The target was an HMA domain-containing protein from Methylobacteriaceae, possibly a single domain of it: MSDRPKASLSKVTFTVPGMICDGCAEKVRDAVLGVPGVHQAKPSTWHKRVTVTFEASRIEPGQIRSALDSAGFETGAVRP

The starting binder was a 112-residue nanobody: EVQLVESGGGLVQAGGSLRLSCVASGITISHDSLAWYRQPPGNERDWVATILDDDLYYADSVKGRFTVSRDNAKNTLYLQMNSLEPEDTATYYCWDNNNRIWGQGTLVTVSS

This is the structural model for those sequences.
């Protein structure tokens, strides 16, 4: 039961208040998927959040936030 | 001249605690995106925790047990590690995303 490839993948969710429509969601998705090491991006305009699956050996959440900022989207952490 | 230096590693029994420090010199880290990574023996480096302003992020494997924090007056990043397990054994590195620099690492060994 070794999940070594899955152990190198992590998920993070960011708030994206400016993601108010499907067009914005596509821009968010494109910006995140453009970061080397990102495998999946699932935006939600209803919740104004994006969940990102990434290679934890290559990148970390701060780098993903930088890409979203460069695309014009303010982001934050989801509160527990 | 510009460097990050980790300290606080060592040998600890399972269930124990350690606090790691990462002191920056030659740069100011108060507004940087900072992270902790770890590299288990024989494995790739893995992300552990990130701090950006007041936003904190943790890998699932350490959530609830580890706390990342920063003391801007001391130009220092911390990692408080509680409830340590043998699988937490690794060399721990700090990373400054804004300046693209790594620390040299501090070894943590957790014995069962």
């Amino acid at each position: 039961m070794s999940d070594r490839p899955k152990a190198s993948l992590s998920k993070v969710t960011f708030t994206v208040p400016g993601m108010i429509c499907d067009g914005c969601a596509e821009k968010v998705r494109d910006a995140v998927l453009g970061v080397p090491g990102v495998h999946q991006a699932k935006p939600s305009t209803w919740h104004k959040r994006v969940t990102v699956t990434f290679e934890a050996s290559r990148i970390e959440p701060g780098q993903i936030r930088s890409a979203l900022d460069s695309a014009g989207f303010e982001t934050g952490a989801v509160r527990p | 001249e510009v460097q990050l230096v980790e300290s606080g590693g060592g040998l600890v029994q399972a269930g124990g605690s350690l606090r790691l420090s990462c002191v920056a010199s030659g740069i100011t880290i108060s507004h940087d995106s900072l992270a902790w990574y770890r590299q288990p023996p024989g494995n790739e480096r893995d992300w552990v925790a990130t701090i950006l302003d007041d936003d904190l992020y943790y890998a699932d494997s350490v959530k609830g047990r580890f706390t990342v924090s920063r003391d801007n007056a001391k130009n220092t990043l911390y990692l408080q590690m509680n409830s340590l397990e043998p699988e937490d054994t690794a060399t721990y590195y700090c990373w400054d995303n804004n300046n693209r620099i790594w620390g040299q690492g501090t070894l943590v060994t957790v014995s069962s």

All structures and binding outcomes here were computed, not measured. Numbering runs sequentially along each chain and follows no antibody scheme.

The site joined the target's strand residues V12, F14 and F54 to a helix bearing P61, G62, Q63 and R65, with A56, S57, E60 and A77 in adjoining loops. From the binder's framework, W47 lay against the target's F54, A56, E60 and P61, and the backbones of W47 and A56 shared a hydrogen bond. The binder's CDR2 met the strands and R65, while CDR3 reached the target's Q63.

## Trial 1

D32H/S33A/Y57Q changed the binder's CDR1 and CDR2. D32 had no lasting contact, and S33 grazed the target's E60 and G62. Y57 rested on the target's V12, F14, P61, R65 and A77 and hydrogen-bonded to R65.

With these edits, predicted engagement was severely impaired, and the starting design remained the parent sequence. No reliable pose emerged. Glutamine may have covered the largely nonpolar patch poorly, though its effect was not isolated.

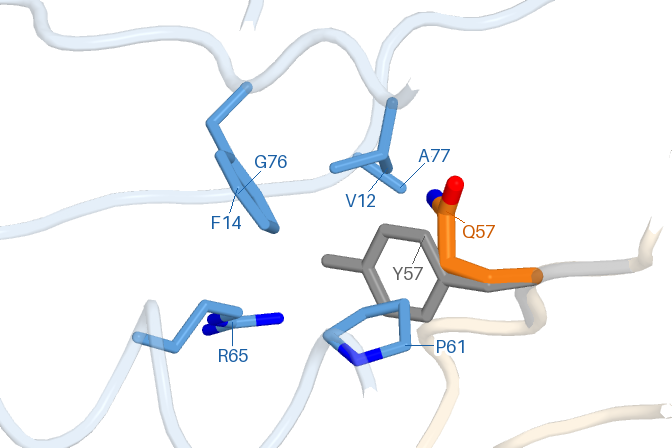
Y57Q overlaid on the earlier pose near target V12, F14 and R65, with the old side chain gray, the new one orange and target residues blue. Dashes in these pictures mark polar contacts in a single prediction; only those that persist from model to model count as bonds in the text.

## Trial 2

S33D replaced only the CDR1 serine that brushed the target's E60 and G62.

Grafting it onto the parent sequence greatly loosened the modelled grip, and it was dropped. The binder could not be placed with confidence, plausibly because the new carboxylate was repelled by E60.

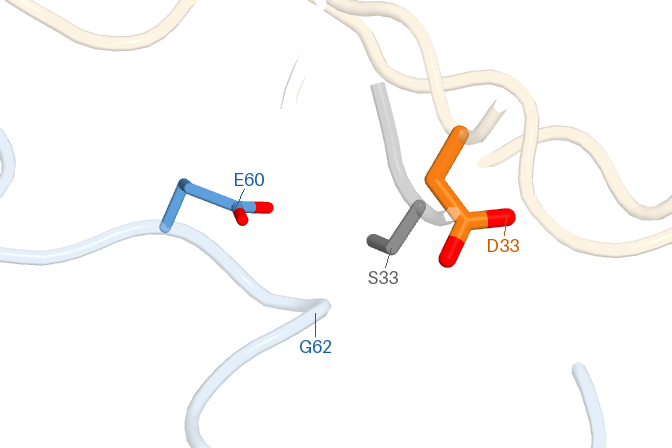
S33D beside target E60 and G62.

## Trial 3

T50H/Y57L/N97G altered CDR2 and CDR3. T50 had hydrogen-bonded to the target's E60, Y57 had spanned its strands and helix, and N97 had touched its Q63.

The computed binding call was essentially no change, and the parent sequence was kept. The pose shifted. H50 touched E60 without the hydrogen bond, L57 retained only the target's V12, F14 and A77, and G97 made no lasting contact. The binder's W47 traded target A56 and E60 for V12, while its L52 and D55 added contacts with target R65. These gains may have offset the losses.

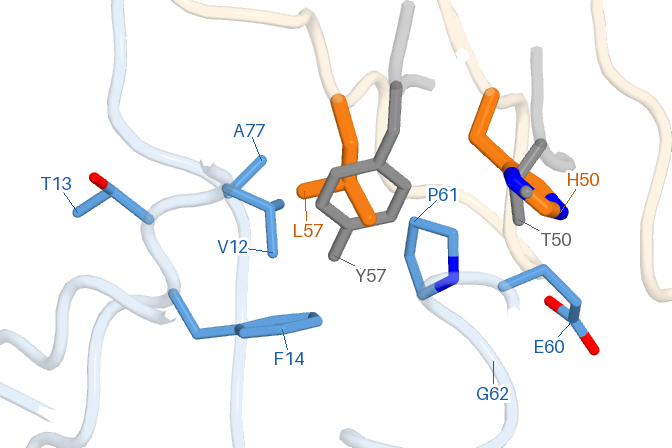
Y57L and T50H with target V12, F14, E60 and A77.

## Trial 4

A35L enlarged a CDR1 alanine that sat against the target's E60.

The edit was predicted to strongly disfavor complex formation and was discarded. There was no dependable pose. A larger, purely nonpolar side chain may have crowded the E60 carboxylate while offering it no hydrogen bond.

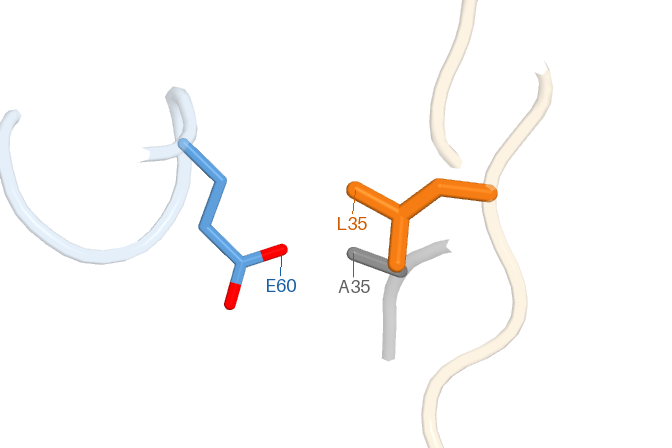
A35L next to target E60.

## Trial 5

S33N/T50Y/Y57W enlarged the binder's S33 and T50, both beside the target's E60, and the CDR2 tyrosine over the target's V12 and F14.

Once the binder took on these edits, its expected engagement fell sharply, so none was kept. No convincing pose was found. Crowding around E60 was one possible cause, but the three effects could not be separated.

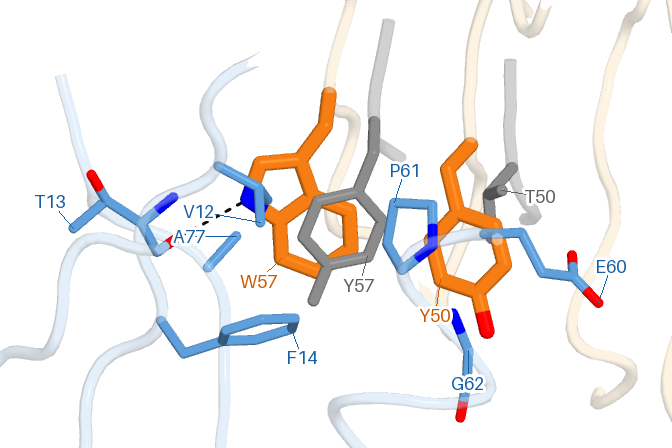
Y57W and T50Y among target V12, F14, E60 and P61.

## Trial 6

L52F put an aromatic ring in place of a CDR2 leucine that leaned on the target's R65.

Adding it greatly improved the predicted grip, and this variant became the parent sequence. F52 kept the R65 contact and also reached the target's G62. Glycine leaves a helix surface open, so the flat ring probably fitted closely there while lying along the arginine side chain.

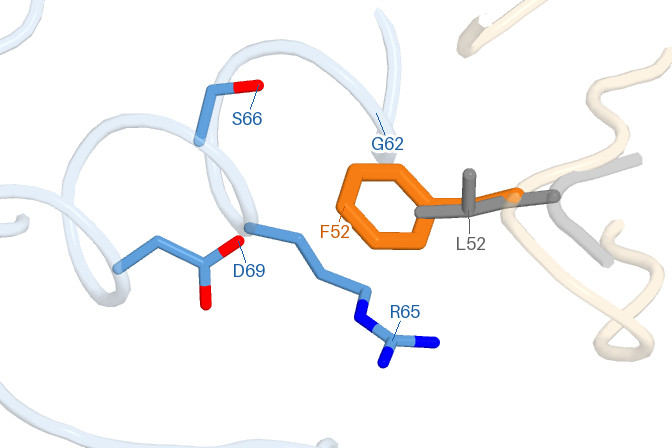
L52F with target G62, R65, S66 and D69.

## Trial 7

D32L/S33T/Y57F was made on the parent sequence now carrying F52. D32 had no steady partner, S33 skimmed the target's E60 and G62, and Y57 hydrogen-bonded to its R65.

The predicted binding call was a large loss, and the edits were set aside. Without a trustworthy pose, contacts could not explain the result. The added methyl at binder position 33 and the missing hydroxyl at 57 were both candidates.

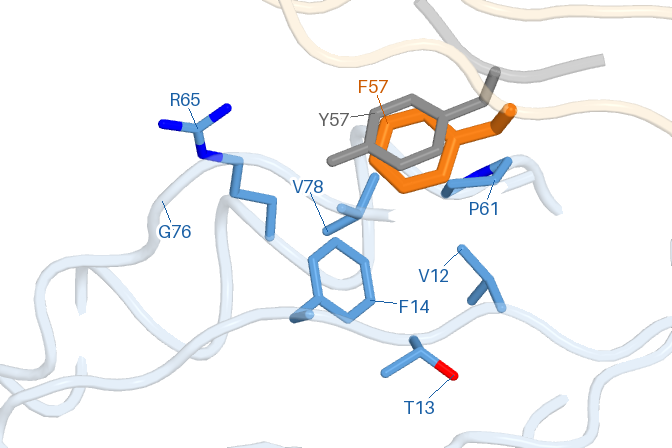
Y57F near target V12, F14, P61 and R65.

## Trial 8

F52D/D54G/Y57R fell entirely within CDR2. F52 had covered the target's G62 and R65, D54 had no lasting contact, and Y57 had covered the patch around the target's V12 and F14.

In the model, the combination heavily disfavored complex formation, and the parent sequence stood. No pose was well defined. Exchanging two rings for charged groups likely sacrificed nonpolar packing, and the new arginine may have repelled the target's R65.

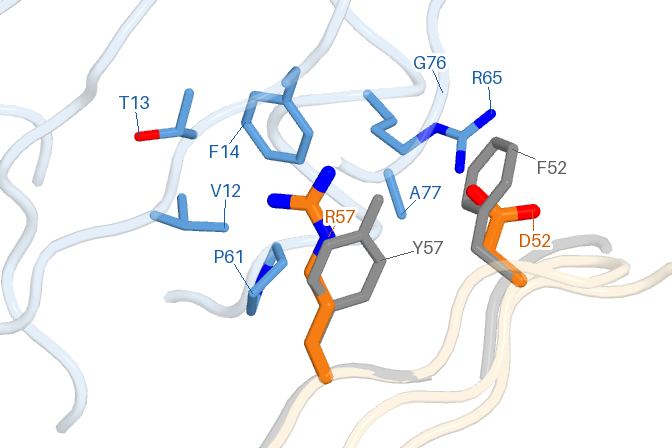
Y57R and F52D overlaid on the earlier pose, with target V12, F14 and R65.

## Trial 9

A35V/F52Y/Y57L changed the binder's alanine against target E60, its phenylalanine on target G62 and R65, and its tyrosine over the strands.

With these edits, engagement was predicted to be much weaker, and they were not retained. The binder had no reliable placement. L57 had been tolerated in trial 3, which pointed tentatively to V35 or Y52, although the surrounding sequence differed.

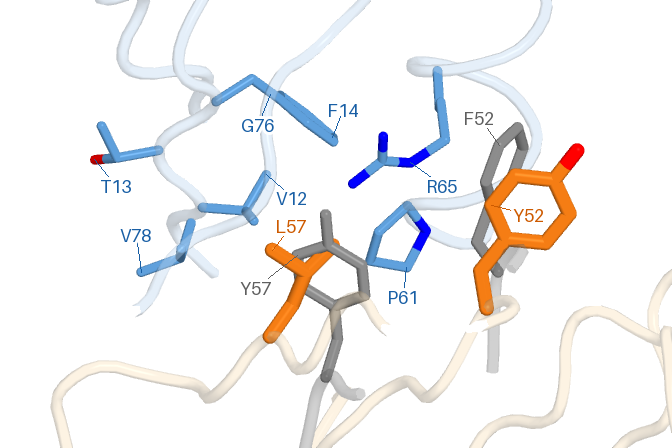
Y57L and F52Y with target V12, F14, P61 and R65.

## Trial 10

Y57K changed only the CDR2 tyrosine that contacted the target's V12, F14, P61, R65 and A77.

Placing it in the parent sequence loosened the computed grip drastically, and it was rejected. No credible pose remained. A flexible lysine probably could not replace the ring's broad nonpolar surface, and it would have brought positive charge close to R65.

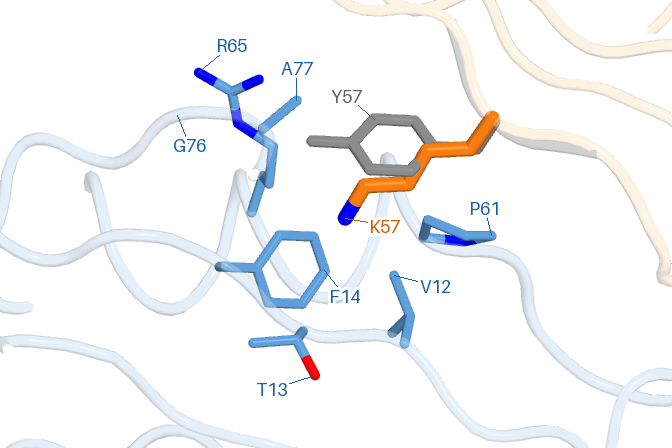
Y57K overlaid on the earlier pose, with target V12, F14, P61 and R65.

## Trial 11

S33H/T50N/F52Y edited the binder around the start of the target's helix. S33 had lightly touched target E60 and G62, T50 had hydrogen-bonded to E60, and F52 had lain on G62 and R65.

The modelled binding call was a steep loss, leaving the parent sequence in place. No firm pose was available to explain it. Every variant so far that altered S33 had fared poorly, but so had the other one carrying Y52.

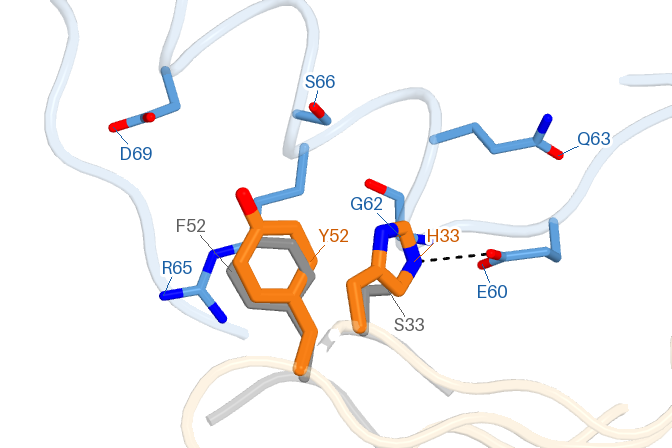
F52Y and S33H beside target E60, G62 and R65.

## Trial 12

T50Y/F52W/Y57I replaced three CDR2 residues, which had respectively met the target's E60, its G62 and R65, and the patch around its V12 and F14.

Together they were expected to strongly disfavor complex formation, and none was carried forward. The pose was unresolved. Larger rings may have crowded the helix, and Y50 had also appeared in trial 5, but no edit could be singled out.

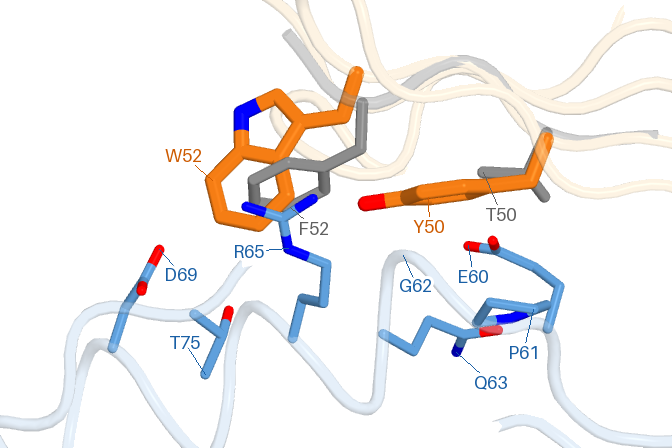
F52W and T50Y overlaid on the earlier pose, with target E60, G62 and R65.

## Trial 13

D32I/Y57F/R100K removed the hydroxyl from Y57, the hydrogen-bond partner of target R65. Neither D32 in CDR1 nor R100 in CDR3 had touched the target consistently.

On taking these edits, the binder showed impaired engagement in the prediction, and the parent sequence was retained. F57 kept the target's V12, F14, P61 and A77 but lost R65, while I32 and K100 made no steady contact. Elsewhere, binder D53 gained a salt bridge to R65, D55 reached target G76, and W95 reached target E60. Losing the tyrosine's hold on R65 may have mattered, though trial 3 had absorbed that loss and the other edits could have acted indirectly.

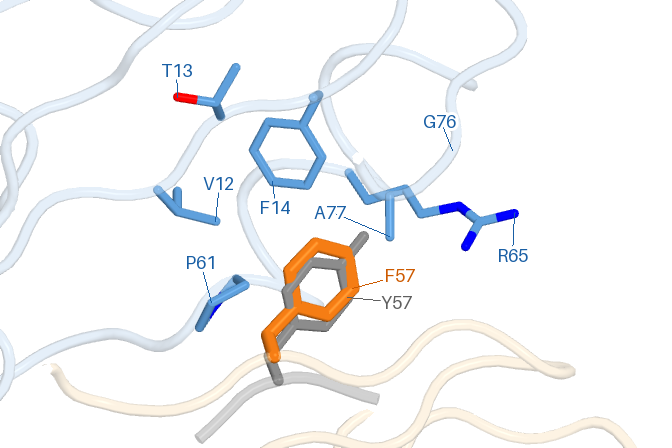
Y57F with target V12, F14, P61, R65 and A77.

## Trial 14

H31K/S33T/F52I spanned CDR1 and CDR2. H31 had no regular contact, S33 lay at the edge of the target's E60 and G62, and F52 rested on its G62 and R65.

Grafting on this set greatly weakened the predicted grip, and it was dropped. No dependable pose formed. Branched isoleucine may have fitted the helix less well than a flat ring, although S33T was also shared with trial 7.

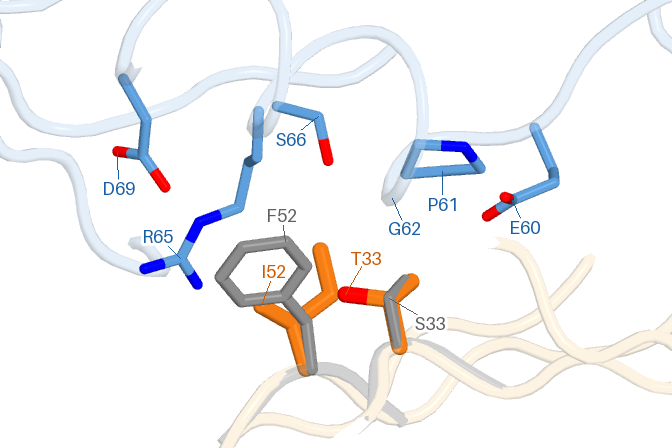
F52I and S33T overlaid on the earlier pose, with target E60, G62 and R65.

## Trial 15

A35I/D55Y/Y57E changed the alanine beside target E60 and two CDR2 residues. D55 had formed a salt bridge with the target's R65 and a hydrogen bond to its A77 backbone, and Y57 had covered the adjacent nonpolar patch.

The computed call was a major loss of binding, so the parent sequence stayed. The binder could not be positioned reliably. A broken salt bridge, a charge on the nonpolar patch and greasy bulk beside E60 were all plausible causes.

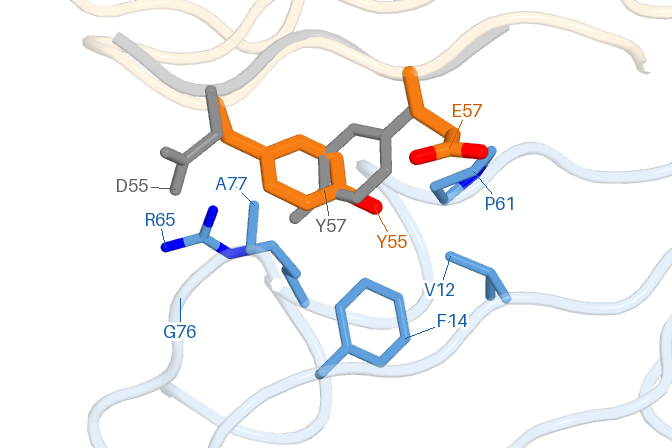
Y57E and D55Y overlaid on the earlier pose, with target V12, F14, R65 and A77.

## Trial 16

A35N/Y57W/N97Y placed an edit in each CDR. A35 had touched the target's E60, Y57 had covered the nonpolar patch and bonded to target R65, and N97 had touched target Q63 and hydrogen-bonded to S66.

The combination was predicted to favor complex formation, and all three edits were kept. N35 stayed against E60, and Y97 kept Q63 without the S66 bond. W57 retained the tyrosine's packing, extended to target G76, and hydrogen-bonded to the target's T13 backbone instead of R65. In the framework, Y37 gained a hydrogen bond to E60 and W47 reached target S10 and V12. Binder T50 lost its bond to E60, and F52 its contact with target G62.

The broader ring and a polar neighbor for E60 may both have helped. No edit was isolated, however, and W57 had also been part of the large loss in trial 5.

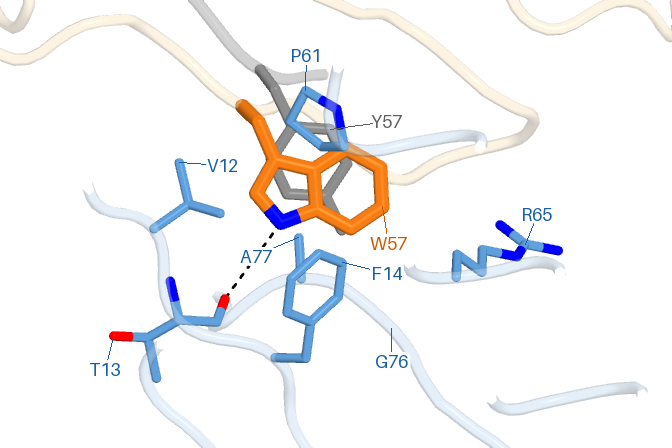
Y57W with target V12, T13, F14, R65 and G76.

## The resulting design

The best design overall carried A35N/L52F/Y57W/N97Y: EVQLVESGGGLVQAGGSLRLSCVASGITISHDSLNWYRQPPGNERDWVATIFDDDLWYADSVKGRFTVSRDNAKNTLYLQMNSLEPEDTATYYCWDYNNRIWGQGTLVTVSS

It was predicted to bind far better than the starting design, with a confidently modelled interface.

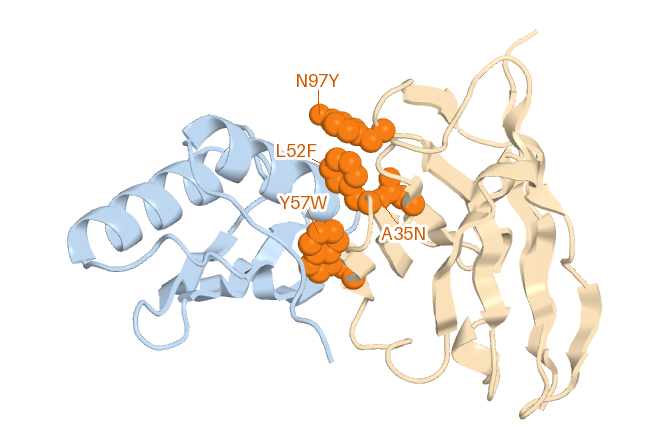
The whole final complex, with the target pale blue, the binder pale orange and side chains that differ from the start as orange spheres.

## What the target wanted

The predictions favored an aromatic core on the binder: W47 against the target's V12, F54 and P61, phenylalanine at 52 against its R65, and tryptophan or tyrosine at 57 across its V12, F14 and A77. L52F was the only gain traced to a single edit. At 57, a ring able to hydrogen-bond appeared to suit best, although leucine was tolerated in one combination.

They also favored polar partners for the target's charges. Binder D53 and D55 formed salt bridges with target R65, while Y37 and W95 hydrogen-bonded to target E60, with N35 alongside. Binder Y97 rested on target Q63, but its own contribution was unknown.

The predictions argued for keeping serine at binder position 33 and alanine or asparagine at 35. The clearest things to avoid, each tested alone, were aspartate at 33, leucine at 35 and lysine at 57. Other replacements of S33, valine or isoleucine at 35, tyrosine at 50, the replacements tried for F52 and other charges at 57 also looked unfavorable, but were seen only in combination.